Client: A phenylalanine sits among leucines and alanines on the helical face of my target, the C-terminal domain of the transcriptional regulator AlkX from Nocardioides albidus. I have a 76-residue minibinder for that face.

Target: MLVGHADDPRTGLEEGLRLFLETAAEDPLIGRVRSGDAHHDLVRIVTTDAAPLLVRVAEHLETAATAAWPHVDPATRGELARVLARLAVGYVTMPPEYDDSPAAIAAGLSVLLAPR

Starting binder: MSEEEKRKEREAAEQFKDFRSDNPEDIKVNAENNIEKFKKKYEEILKKYPNMPEEQKKLLKFIKEFYIELKEELIQ

Folding the sequences together gives this model.
């Protein structure tokens, strides 16, 4: 199925997640963080000292989280945003341990994030 | 990936490395260019899937804004 179904309810989400993962994998700045060839301050900020980054990112995304989960209570919504931020940082800063492609990861994430 | 594609990727990485991450202005310009490229591709996906459910569009917007915020934090 080369074209796929543009009307499939998860195909667009899956492609968007794939774009995110592929863009991160090909980003020269991110690539240097992943390989350890970046400035040590950059590596530290996304690994051993990542809490301030995750807090700031989650704060900036509160409006987007509200739009994404409008029927979830605010405290739980904040936890979901932080969980997503941690997952995203992990996929951005660390290559997969197996030969999981961005397409395979995006397929799994789309099922998790938009079941059915 | 072909050997030619691998070589081009190494050459692109070396050019970025030659600008040195120590130069804040080069880091910022490169990050802004990569963000704009990402935004264009994101918009292309929205056009390709106009019937995407709104909940999914909002979730993709979350992911897009996350990537942008992360990049901005990394260049500080």
């Amino acid at each position: 199925m080369l074209v796929g179904h543009a009307d499939d309810p998860r195909t667009g989400l899956e492609e968007g997640l794939r774009l995110f993962l592929e863009t991160a994998a090909e980003d020269p700045l991110i690539g240097r963080v992943r390989s350890g060839d970046a400035h040590h301050d950059l590596v530290r900020i996304v690994t051993t000292d990542a809490a301030p980054l995750l807090v700031r990112v989650a704060e900036h995304l509160e409006t987007a989280a509200t739009a994404a989960w409008p029927h979830v209570d605010p405290a739980t919504r904040g936890e979901l945003a932080r969980v997503l931020a941690r997952l995203a940082v992990g996929y951005v800063t660390m290559p997969p341990e197996y030969d999981d492609s961005p397409a395979a990861i995006a397929a799994g994430l789309s099922v998790l994030l938009a079941p059915r | 990936m072909s050997e030619e594609e691998k070589r081009k990727e190494r050459e692109a990485a070396e050019q970025f490395k030659d600008f040195r991450s120590d130069n804040p202005e080069d880091i910022k310009v490169n990050a802004e260019n990569n963000i704009e490229k990402f935004k264009k591709k994101y918009e292309e996906i929205l056009k390709k899937y106009p019937n995407m459910p709104e909940e999914q569009k909002k979730l993709l917007k979350f992911i897009k804004e996350f990537y942008i915020e992360l990049k901005e934090e990394l260049i500080q």

Consultant: That is the target's F20, which the binder's third helix covers while the second lies against nearby L19. Every structure and binding outcome here is predicted, and none is measured. Substituted residues are always the binder's, and the partners they contact are the target's. Each mutant is compared with the parent, the best design so far.

Client: L59, in the third helix, rests on L13 and L113. Is L59Q neutral for binding?

Consultant: No, it is predicted to be highly beneficial, and becomes the parent. The binder shifts, and Q59 lies against A68 and W69, hydrogen bonding to the A68 backbone. Leucine cannot make that bond, which may favor the new pose.

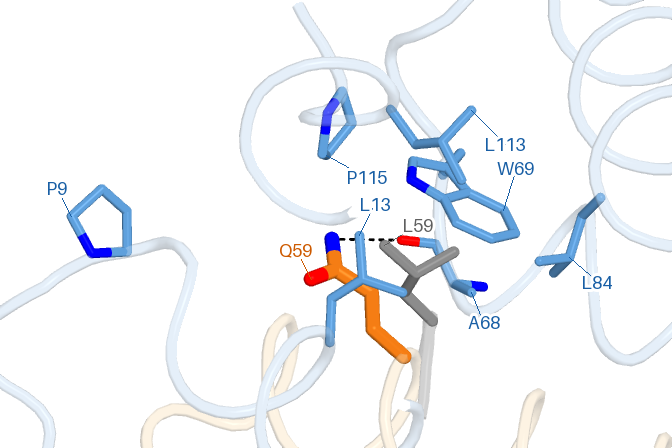
L59Q near target L13, A68, W69 and L113, with the old side chain gray, the new one orange and target residues blue. Each close-up shows one of several predicted models, with close polar atoms joined by dashes; some don't hold up in repeat predictions, and the text doesn't count them.

Client: F38, in the second helix, covers L19, F20 and T23. Does F38I reduce binding?

Consultant: Yes, predicted binding drops sharply. I38 reaches only L19, so the smaller, branched side chain probably covers this patch less well than a ring.

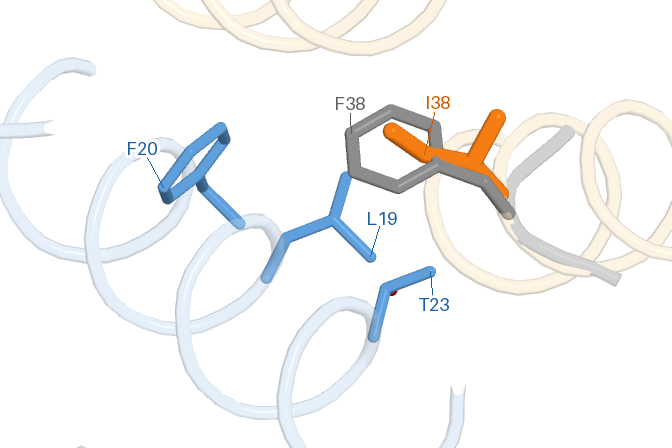
F38I beside target L19, F20 and T23.

Client: E55, in the third helix, only grazes A68. Is the E55N mutant a poorer binder than the parent?

Consultant: Yes, far poorer in the prediction. N55 also grazes A68, so local contacts don't explain it. Asparagine's lower helix propensity might contribute.

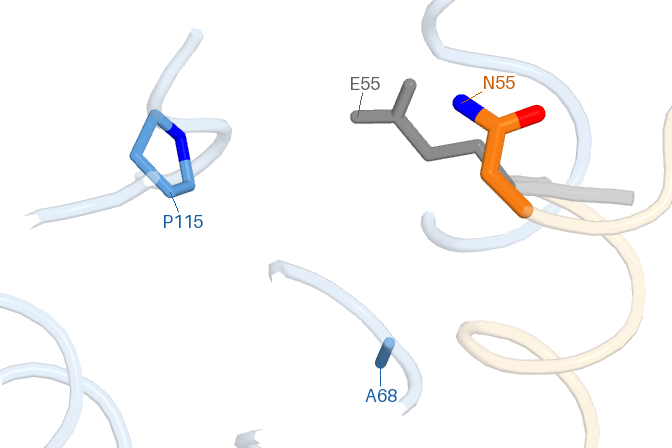
E55N with target A68 and P115.

Client: The binder's R20, in the first helix, brushes R32 and D37. Tell me whether R20G improves affinity.

Consultant: No, predicted affinity is steady, and the parent stays. The glycine's backbone hydrogen bonds to R32, and the arginine side chain seems dispensable here.

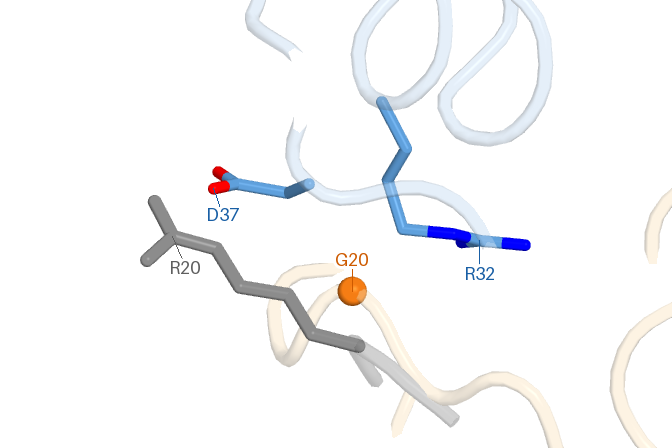
R20G near target R32 and D37.

Client: I45, in the second helix, sits against E15 and L19. Is binding lower or higher after I45F?

Consultant: Much lower, by prediction. The mutant has no reliable placement on the target, so there are no contacts to read. The ring may be too bulky for this spot.

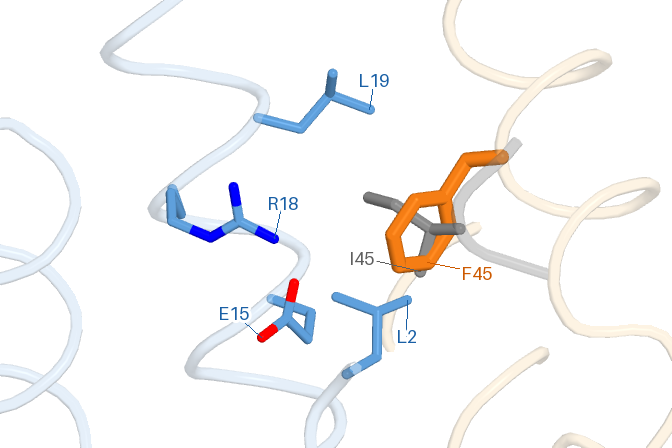
I45F with target L2, E15, R18 and L19.

Client: Y42, on the same helix, has marginal contact with L19. Determine whether binding rises after Y42F.

Consultant: No, computed binding falls steeply. F42 is just as marginal, while the binder's K37 and K41 lose their salt bridges to E26. The missing hydroxyl may act indirectly, but the contacts don't show how.

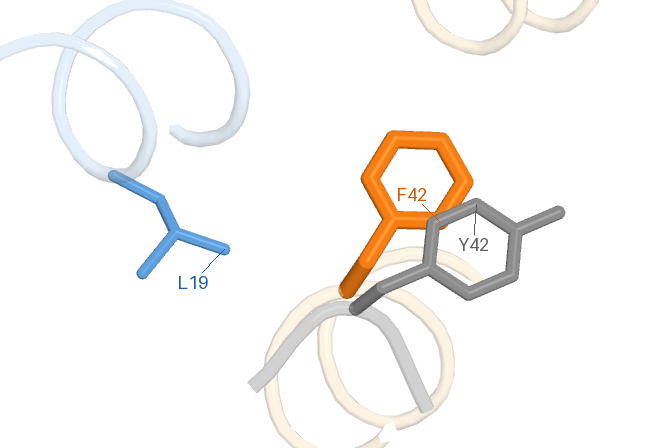
Y42F beside target L19.

Client: N34, in the second helix, touches D27, and F62, in the third, nestles among L61, A64, A65, W69 and L84. Is N34R/F62Q neutral?

Consultant: No, it is predicted to be very detrimental, with no dependable pose. Taking a ring out of a hydrophobic pocket is a plausible cause, but the pair doesn't separate the two effects.

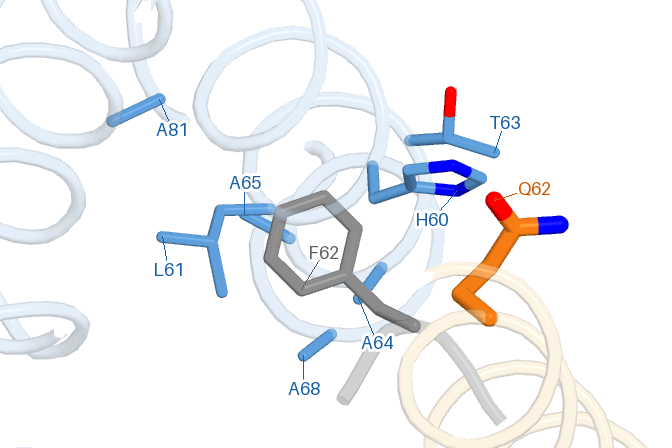
F62Q, from N34R/F62Q, with target residues including L61, A64 and A65.

Client: In the third helix, Q56 touches P9 and hydrogen bonds to the backbone of A6, D8 and G12, while E65 skims L61 and A64. Does Q56N/E65W reduce binding?

Consultant: Yes, greatly, in the model. The shorter N56 keeps its bonds to A6 and D8 but loses G12, and W65 settles on V57, H60 and L61. Lost reach or added bulk could be responsible.

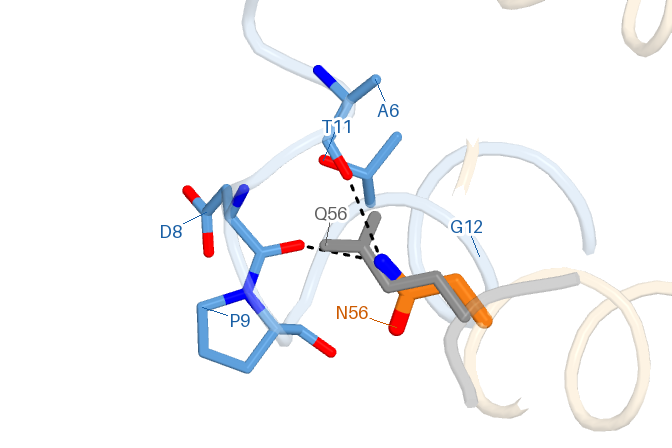
Q56N, from Q56N/E65W, with target A6, D8, P9, T11 and G12.

Client: F66, in the third helix, contacts F20, V57, L61, L84, A85 and A88. Is the F66L mutant a poorer binder?

Consultant: No, it is predicted to bind better and becomes the parent. L66 gives up F20 and V57 but keeps the rest, while the binder's F62 gains A81 and I63 gains L84. A smaller side chain may let the helix seat more snugly.

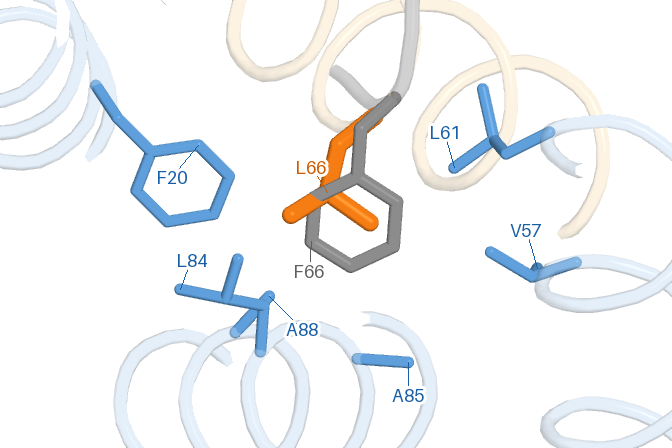
F66L among target F20, V57, L61, L84, A85 and A88.

Client: Nearby, I63 lies against L13, G16, L17, F20 and L84. Does I63F improve affinity?

Consultant: No, predicted affinity drops. F63 has the same partners, but the binder's M52 and L60 lose G12, and Q59 loses L13. The ring probably props its neighbors away.

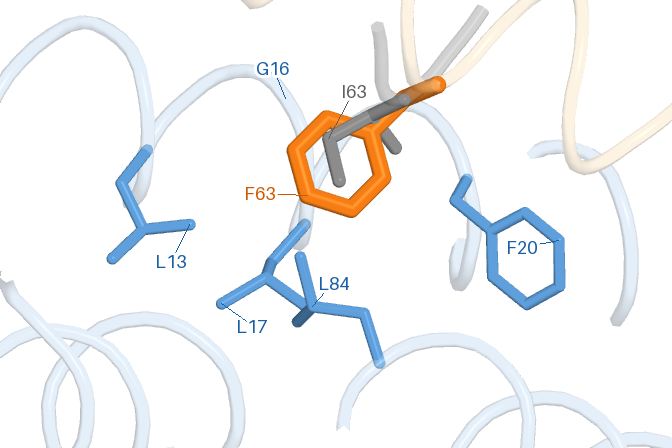
I63F among target L13, G16, L17, F20 and L84.

Client: K48, late in the second helix, makes glancing contact with V3, G4 and E15. Is binding lower or higher after K48W?

Consultant: Neither; the prediction is essentially the same, so K48 stays. W48 lies along L2, V3 and G4, with a backbone hydrogen bond to G4. The target's N-terminus may be too mobile to reward extra contact.

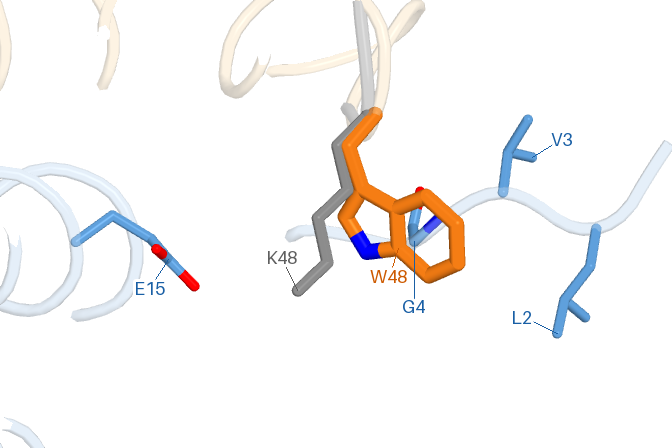
K48W with target L2, V3, G4 and E15.

Client: F62 now contacts L61, A64, A65, W69, A81 and L84. Determine whether binding rises after F62D.

Consultant: No, modelled binding falls. The binder shifts, and D62 is left with a backbone hydrogen bond to H60. This pocket seems to want a hydrophobic occupant, which also fits the mutant containing F62Q.

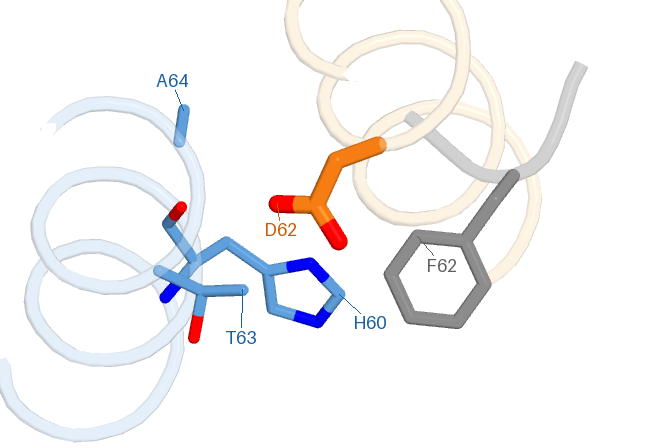
F62D with target H60, T63 and A64, the old binder laid onto the new pose.

Client: K41, in the second helix, leans on L19 and forms a salt bridge with E26. Is K41N neutral?

Consultant: Yes, it is predicted to be neutral, and the parent is unchanged. N41 keeps L19, while the binder's K37 picks up the bridge to E26, perhaps compensating.

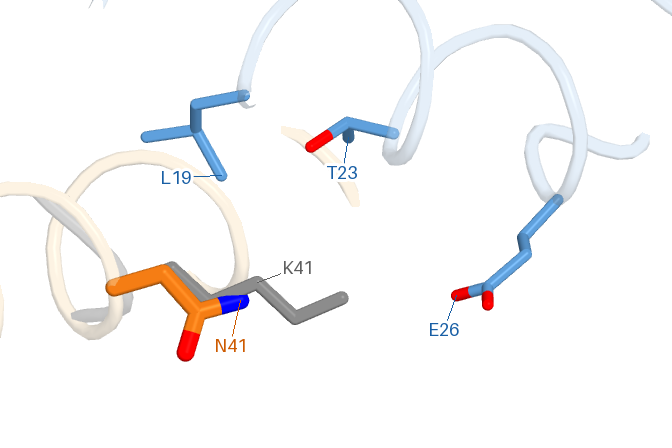
K41N near target L19, T23 and E26.

Client: Q56 bonds to the backbone of A6, D8 and G12. Q59 touches L13, A68 and W69 and bonds to the A68 backbone. Does Q56E/Q59L reduce binding?

Consultant: Yes, the predicted loss is large. E56 merely rests on L13, and L59 keeps its neighbors without the hydrogen bond. Neither side chain can donate to a backbone carbonyl as glutamine can. That is a likely cause, though each substitution's share is unknown.

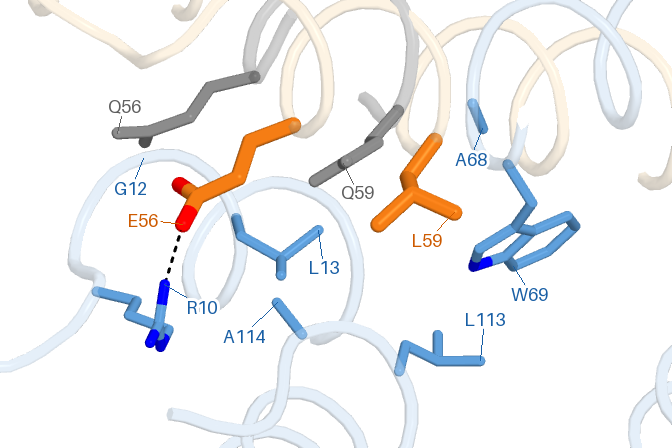
Q56E/Q59L with target residues including G12, L13, A68 and W69.

Client: N34 now only brushes E26, D27 and P28, and K58, in the third helix, lies over A67 and A68. Is the N34A/K58Q mutant a poorer binder?

Consultant: No, it is predicted to be a better one and becomes the parent. A34 grazes D27 and Q58 keeps both alanines, while the binder's F19 gains P28, K37 bridges to E26 and F38 regains F20. Alanine may steady the helix, or an uncharged side chain may suit the alanine patch, but neither is isolated.

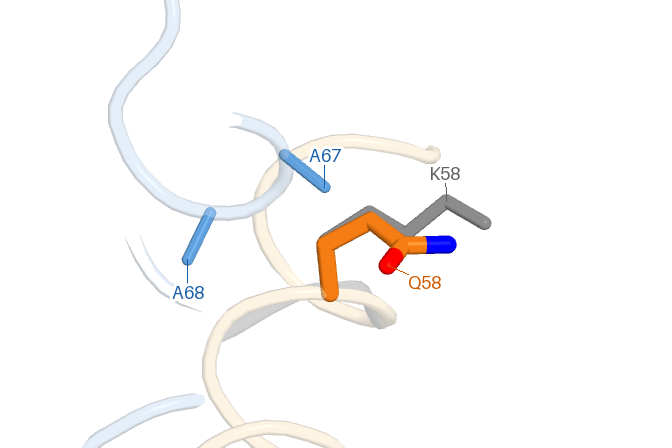
K58Q, from N34A/K58Q, beside target A67 and A68.

Client: F38 covers L19, F20 and T23, and L60, in the third helix, rests on G12. Does F38I/L60V improve affinity?

Consultant: No, computed affinity drops. I38 keeps L19 and T23 but loses F20, and V60 hardly reaches G12 and L13. The binder's Q56 also loses its bond to G12. F38I was unfavorable alone in an earlier parent, so it probably contributes; the effect of L60V is unclear.

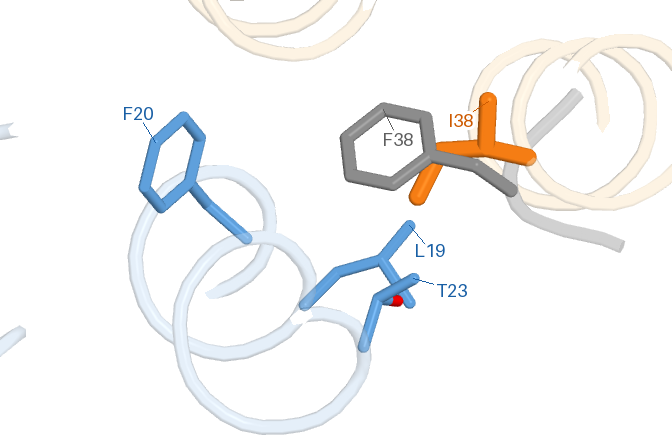
F38I, from F38I/L60V, beside target L19, F20 and T23.

Client: Which design is best overall?

Consultant: The one carrying N34A/K58Q/L59Q/F66L. It is predicted to bind far better than the starting design, with a confidently modelled interface.

Final binder: MSEEEKRKEREAAEQFKDFRSDNPEDIKVNAENAIEKFKKKYEEILKKYPNMPEEQKQQLKFIKELYIELKEELIQ

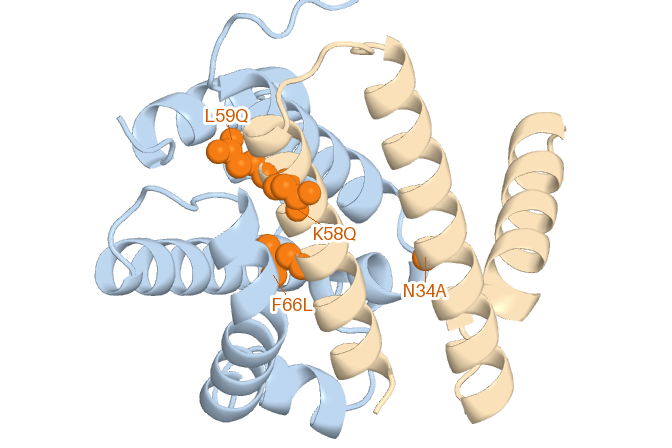
The final complex, with the target pale blue, the binder pale orange and side chains that differ from the start as orange spheres.

Client: What does this target want from a binder?

Consultant: The predictions favor a hydrophobic third helix with carefully sized side chains: phenylalanine at 62 in the pocket by L61 and W69, isoleucine at 63 against F20, and leucine at 66 by L84 and A88. Beside that core, they favor glutamines at 56 and 59, which reach exposed target backbone. On the second helix, they favor F38 and I45 flanking the target's L19.

A34 and Q58 are supported only as a pair. Binder positions 20, 41 and 48 tolerate the changes tried, whereas Y42 and E55 are best kept despite their light contact when substituted. The predictions argue against phenylalanine at 45, 63 or 66, a polar or charged residue at 62, and shrinking 38 to isoleucine.